# Recognizing a nonpolar patch with a charged rim

Malonyl-[acyl-carrier protein] O-methyltransferase from Eubacteriales poses a mixed chemical problem: its site combines nonpolar side chains with polar loops and a helix rich in lysine and arginine. Here a 70-residue minibinder is mutated against it, each candidate being compared with the template, the best design so far. All structures and binding outcomes are computed rather than measured.

Target sequence: MIDKEKLKRRFSRNAKNYDEYANVQKKMGSFLVDNLVKHTIIECSQIKKILEIGCGTGYVTRKLANDYPNAQITAVDIAPGMIELVKSTIQNNNIDFICADIEEIYIVDNYDLIVSNATFQWLNDFEKTVARLIGILNENGILCFSTFGQHTFQELHEAFDKAKNILEIEGAVSPGQVFYSLNDLEQIIYSLMGQNNQNGLNIHSFESYEREYFDRCIDFLNTVKKIGANKSQRGKNTSNPGFIEKVIEIYDNDYSADNKVVATYHNLYFYLVNNRFNAIG

Starting binder: MEEFIEYVLRFVRKYIKKSDYKYKEIEKLIYDAYESGNREALDRIYDYLEDNDYDGELMIILYFFFEFFF

The predicted pose of the binder on its target:
Amino acid sequence: MIDKEKLKRRFSRNAKNYDEYANVQKKMGSFLVDNLVKHTIIECSQIKKILEIGCGTGYVTRKLANDYPNAQITAVDIAPGMIELVKSTIQNNNIDFICADIEEIYIVDNYDLIVSNATFQWLNDFEKTVARLIGILNENGILCFSTFGQHTFQELHEAFDKAKNILEIEGAVSPGQVFYSLNDLEQIIYSLMGQNNQNGLNIHSFESYEREYFDRCIDFLNTVKKIGANKSQRGKNTSNPGFIEKVIEIYDNDYSADNKVVATYHNLYFYLVNNRFNAIG
Amino acid sequence: MEEFIEYVLRFVRKYIKKSDYKYKEIEKLIYDAYESGNREALDRIYDYLEDNDYDGELMIILYFFFEFFF
């Protein structure tokens, strides 16, 4: 279970500097939105109501406002510091910003487009949340989202494993929560289609890899801190204070080239289209 | 309990001399965080380190150590 109070505090604390560190997330957001036309079955001008989940500093919010100038946008983020910042920088009268946990808020509207970039990895109940969002799509509406997959930070995971072996630590110790594989998420979403695809969903998904380079592991870890570190899994002998130092040493030695270290991001993208022809009146 | 704090303080001493007044201040913040067990106490440690230009290696290693073990 992700501690929602800790999540709120971390993102609020880092809101002013988020854009400096969230370069992969910005690329993800651009890709997610730019590829919407390939998956929409209604004209751009027919999109009138948009829900954005995890709006952060408003990078994707600005793209949505530009691409859909006649749409009403509701933009949600759990972090008060993010909402406070984005309200000060985006003054469009067709955008409503809401500080709320999407897993707890009651939504009375239906939407033509629901967009979420690099946010769903923070959900405690992915399946329930996606099911609810599908249920509030208008006819021919689309839910699209990006998230991080299981190979994200694979170099760090490998360095953790190497450090465990060198220090002879038993049990599971990992640098954060286990991210889903593409197949895991596909299976969950497939289960939401119901018997004989009663919900009329058309699903398109794909994955990609982005690599970011840092002078040293410590600079990468600073970035992880700024964008949120996941809880480690509880394991035996986890109270070794030299463990992090060993991880850094291994990382700097084993994943460096040309005086840089590499960190891998595994990006997952989903486009879910509601193909129901029966309007709910 | 006492072993946890001693491991953390041993690490801090690599960066801050025991004779430095800042060491005594961070030591108190670490004890307070351990005794309270709450996350606001950890934030005070991070704020102190940032405010005193220890926002590099010391900060980052302590941050991940506390996030894994606290």
């Amino acid at each position: 279970m992700i501690d929602k109070e800790k999540l709120k505090r971390r993102f609020s604390r880092n809101a002013k500097n988020y854009d400096e560190y969230a370069n992969v997330q910005k690329k993800m957001g651009s890709f997610l939105v730019d590829n919407l036309v390939k998956h929409t079955i209604i004209e751009c001008s027919q999109i009138k109501k948009i829900l954005e989940i995890g709006c952060g500093t408003g990078y994707v919010t600005r793209k949505l406002a530009n691409d859909y100038p006649n749409a009403q946008i509701t933009a949600v983020d759990i972090a008060p510091g993010m909402i406070e910042l984005v309200k000060s920088t985006i003054q469009n009268n067709n955008i409503d910003f809401i500080c709320a946990d999407i897993e707890e808020i009651y939504i009375v509207d239906n939407y033509d487009l629901i967009v979420s970039n690099a946010t769903f990895q923070w959900l405690n109940d992915f399946e329930k949340t996606v099911a609810r969002l599908i249920g509030i799509l208008n006819e021919n509406g689309i839910l699209c989202f990006s998230t991080f997959g299981q190979h994200t930070f694979q170099e760090l995971h490998e360095a953790f494993d190497k450090a465990k072996n060198i220090l002879e630590i038993e049990g599971a110790v990992s640098p954060g929560q286990v991210f889903y594989s593409l197949n895991d998420l596909e299976q969950i979403i497939y289960s939401l289609m119901g018997q004989n695809n009663q919900n009329g969903l058309n699903i398109h998904s794909f994955e990609s890899y982005e690599r970011e380079y840092f002078d040293r592991c410590i600079d990468f870890l600073n970035t992880v801190k700024k964008i949120g570190a996941n809880k480690s899994q509880r394991g035996k002998n986890t109270s070794n204070p030299g463990f992090i130092e060993k991880v850094i040493e291994i990382y700097d030695n084993d994943y460096s080239a040309d005086n840089k270290v590499v960190a891998t991001y595994h990006n997952l993208y989903f486009y879910l289209v509601n193909n129901r022809f029966n309007a709910i009146g | 309990m006492e072993e946890f704090i001693e491991y953390v303080l041993r690490f801090v001493r690599k960066y801050i001399k025991k004779s430095d007044y800042k060491y005594k201040e961070i030591e108190k913040l670490i004890y307070d965080a351990y005794e309270s067990g709450n996350r606001e106490a950890l934030d005070r440690i991070y704020d102190y380190l940032e405010d005193n230009d220890y926002d590099g290696e010391l900060m980052i290693i302590l941050y991940f150590f506390f996030e894994f073990f606290f």

Initially, binder helix 4 covers the nonpolar patch, helix 3 faces the basic helix, and helix 1 lies beside target Pro241 and Glu245.

## Helix 1 and the nonpolar center

The predicted outcome of F4I for target engagement is an improvement, and it becomes the template. Neither side chain at this helix 1 position touches the target consistently, so contacts do not explain the gain.

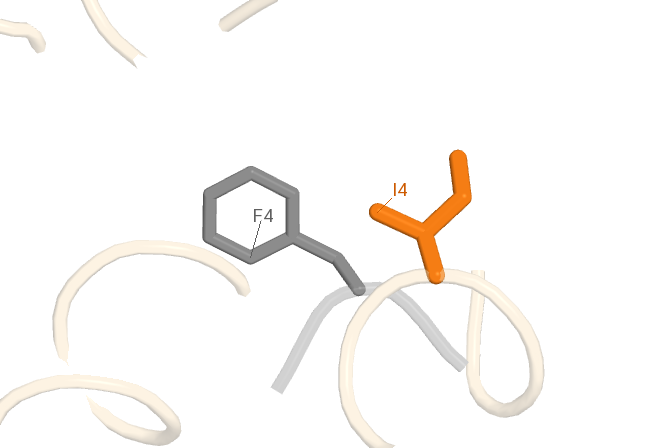
F4I, with no target residue near enough to draw; close-ups show old side chains gray, new ones orange and target residues blue. Only one of the repeated predictions is pictured each time, with dashes for its possible hydrogen bonds; the text counts only contacts that most of the models share.

The model estimates that F64I greatly diminishes binding. On helix 4, binder Phe64 rests against target Leu221, Val224 and Lys225; with isoleucine, the binder cannot be placed reliably. The smaller, branched side chain probably underfills this site.

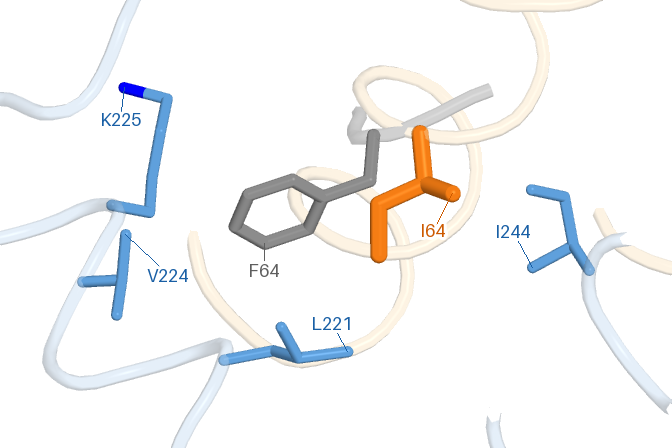
F64I beside target Leu221, Val224, Lys225 and Ile244.

In brief, the prediction for Y7N/I61V is far better, and both mutations enter the template. Binder Tyr7 only grazes target Pro241, whereas Asn7 hydrogen-bonds to target Ser239, including its backbone, and meets Asn240. On helix 4, Val61 keeps target Ile244 and exchanges Ile248 for Pro241 and Glu245. A short amide plausibly suits the polar loop, but neither mutation can be credited alone.

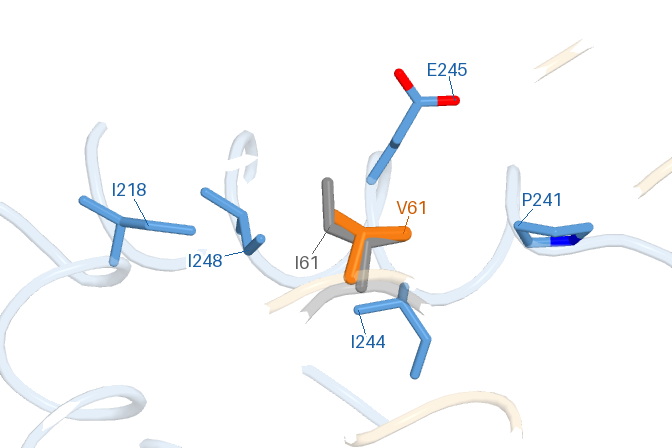
I61V among target Pro241, Ile244, Glu245 and Ile248.

For G37K/F64W, the computed outcome is a loss. Binder loop position 37 makes no lasting contact either way. Binder Trp64 reaches target Leu156 and hydrogen-bonds to the Leu221 backbone, but leaves Lys225. The indole may crowd its neighbors, or the loop may need glycine's flexibility.

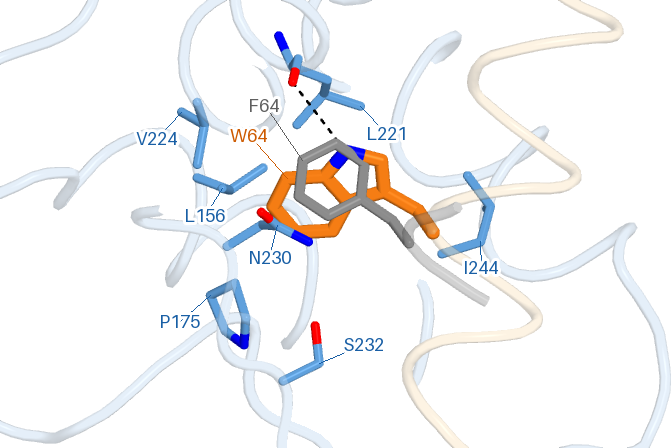
F64W with target Leu156, Pro175, Leu221, Val224 and Ile244.

## The basic rim

R39E/E67R is estimated to weaken binding. On helix 3, Glu39 replaces a like-charge encounter with target Lys6 by a salt bridge to Arg10. On helix 4, Arg67 hydrogen-bonds to the target's Asn230 backbone but turns a salt bridge with Arg10 into likely repulsion. Relocating the acid apparently fails to compensate.

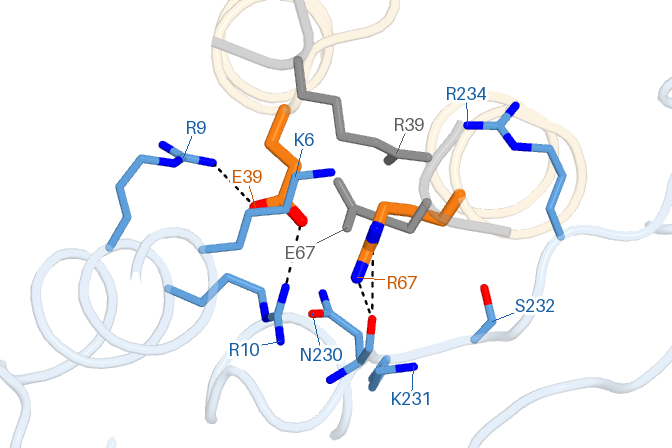
R39E/E67R near target Lys6, Arg9, Arg10 and Asn230.

The modelled verdict on R39E/G56Y is, in a word, worse. Binder Glu39 again pairs with target Arg10, while Tyr56, replacing a loop glycine without steady contacts, lies against target Ile218 and hydrogen-bonds to Asp219 and Asn222. However, binder Met59, Val61 and Tyr63 lose contacts, suggesting that helix 4 sits less well.

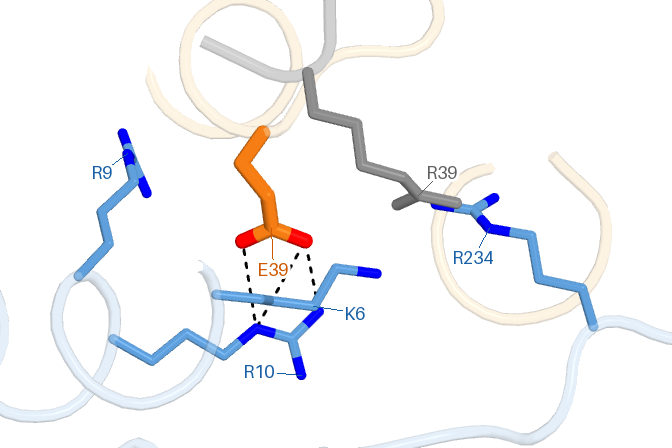
R39E facing target Lys6, Arg9 and Arg10.

The expected result of R39E/D43E is a loss of engagement. Binder Glu39 pairs with target Arg9 and Arg10, and its helix 3 neighbor at position 43, formerly just brushing Arg9 and Arg13, bridges to target Lys225. Binder Met59, Tyr63 and Phe64 each give up a contact, so the new ion pairs may come at the expense of central packing.

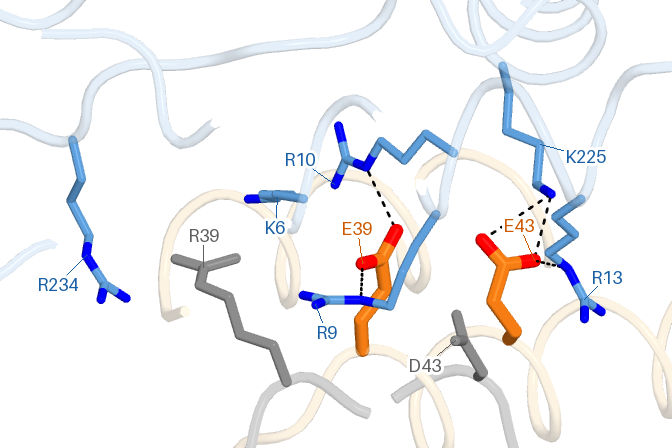
R39E/D43E with target Arg9, Arg10, Arg13 and Lys225.

The model estimates that R39E alone leaves binding about the same, and the template keeps Arg39. Like-charge proximity to target Lys6 becomes a salt bridge, and the binder backbone hydrogen-bonds to target Arg9. Water may screen these charges. The preceding losses therefore probably involve the accompanying mutations.

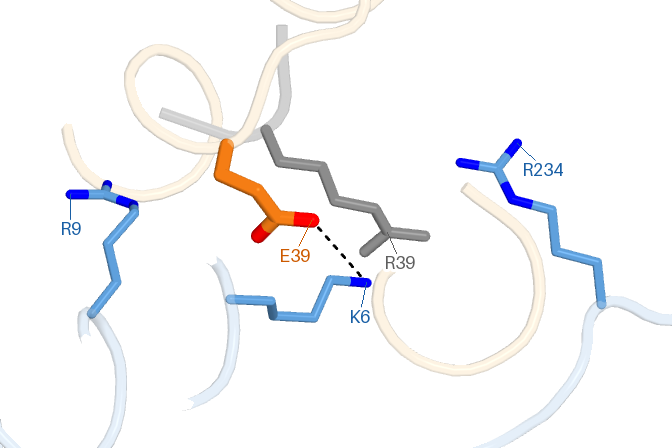
R39E beside target Lys6, Arg9 and Arg234.

## The flanks of the patch

Summed up, the prediction for F69L is worse. At the end of helix 4, Phe69 nestles against target Val173, Thr238 and Phe243; Leu69 offers only a backbone hydrogen bond to target Arg234. The broad ring seems necessary to span this surface.

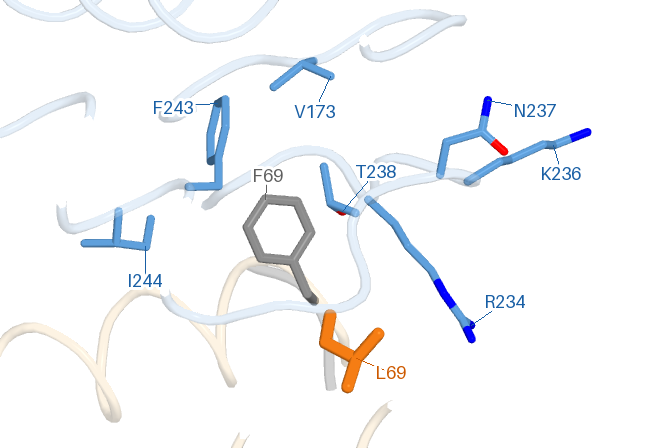
F69L among target Val173, Arg234, Thr238 and Phe243.

The computed outcome of F11Y is a loss. Either ring on helix 1 contacts target Pro241 and Glu245, leaving the difference unexplained, although partly burying a hydroxyl could carry a cost.

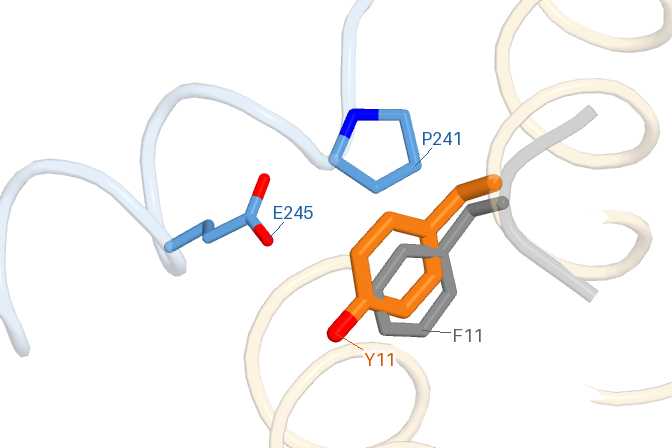
F11Y against target Pro241 and Glu245.

K14R/E67R is predicted to diminish binding sharply. On helix 1, Arg14 preserves lysine's salt bridge with target Glu245. Binder Arg67 hydrogen-bonds to target Asn230 but again replaces attraction to Arg10 with like charge, and binder Phe68 leaves target Ser232. The charge reversal is the likelier cause, though K14R may contribute.

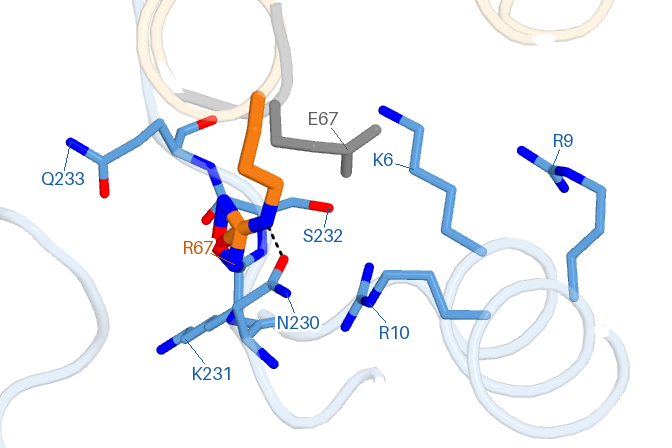
E67R near target Arg10, Asn230 and Ser232.

## Helix 4 and the adjoining loops

In a word, the prediction for F64W/F68L is better, and both mutations join the template. Binder Trp64 trades target Lys225 and Asn230 for Leu156, Pro175 and a hydrogen bond to the Leu221 backbone. One turn along, Leu68 keeps target Phe160 and Pro175, releases Ser232 and Ile244, and forms a main-chain hydrogen bond with Gly235. Leucine may make room for the indole, which would fit the loss with G37K/F64W, but no candidate isolates either mutation.

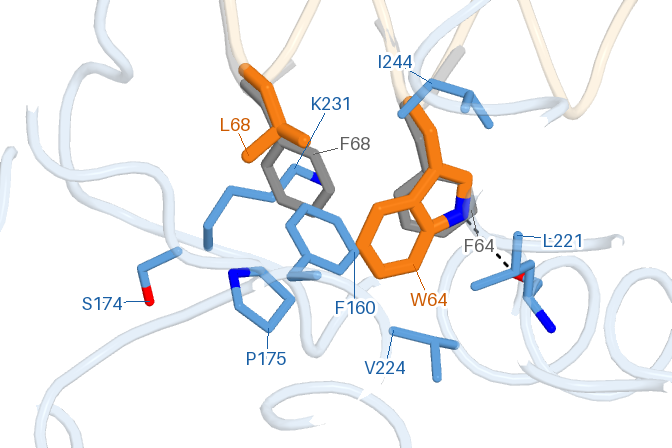
F64W/F68L with target Phe160, Pro175, Leu221, Val224 and Ile244.

For E67R alone, the modelled outcome is a loss. Binder Arg67 gains hydrogen bonds to the target backbone at Pro175 and Lys231 but forfeits the Arg10 salt bridge, while binder Asn7, Leu68 and Phe69 shed contacts. This supports a preference for acid at position 67.

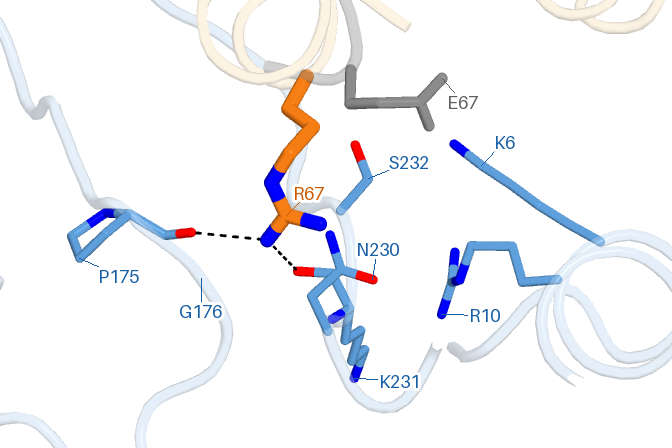
E67R beside target Arg10, Pro175, Asn230 and Lys231.

The model estimates that G56Y/E67R greatly weakens binding. The binder adopts a different pose: Tyr56 occupies target Ile218, Leu221, Lys225 and Ile244, a surface previously held by helix 4, and position 67 goes from pairing with target Arg10 to having no stable partner. Both candidates carrying Tyr56 fare worse, though neither tests it alone.

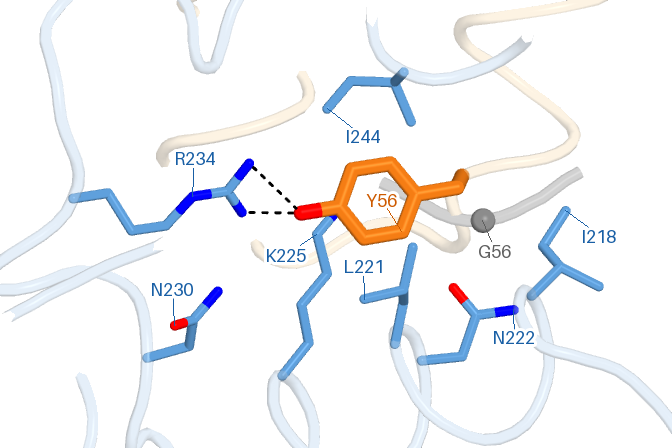
G56Y, with the old binder overlaid on the new pose, near target Ile218, Leu221, Lys225 and Ile244.

## The assembled interface

The best design overall carries F4I/Y7N/I61V/F64W/F68L. Its interface is confidently modelled, and its predicted binding is far better than that of the starting binder.

Final binder: MEEIIENVLRFVRKYIKKSDYKYKEIEKLIYDAYESGNREALDRIYDYLEDNDYDGELMIVLYWFFELFF

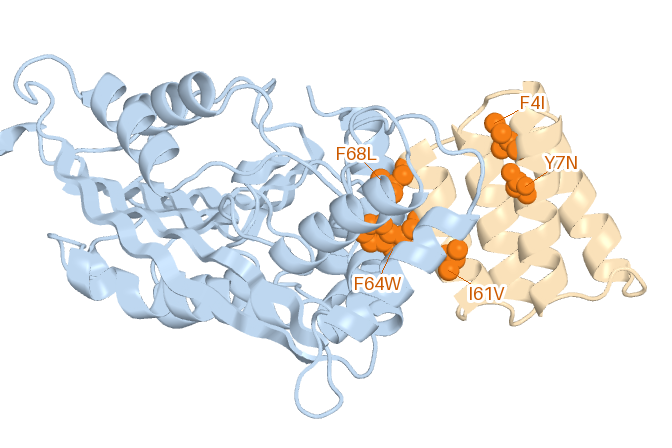
The final complex, with the target pale blue, the binder pale orange and the mutated side chains as orange spheres.

The predictions favor a nonpolar face on binder helix 4: a large aromatic at 64, best as tryptophan paired with Leu68, supported by Ile60, Val61, Phe65 and Phe69. On helix 1, they favor Ile4, Phe11, Lys14 opposite target Glu245, and, together with Val61, a hydrogen-bonding Asn7 at the target's Ser239 loop. Along the rim, they favor binder Glu67 opposite target Arg10; helix 3 acids meet target Arg9 and Arg13, while binder position 39 tolerates either charge.

They disfavor isoleucine at binder position 64, leucine at 69, tyrosine at 11 and arginine at 67, as well as combinations that add peripheral contacts while loosening helix 4.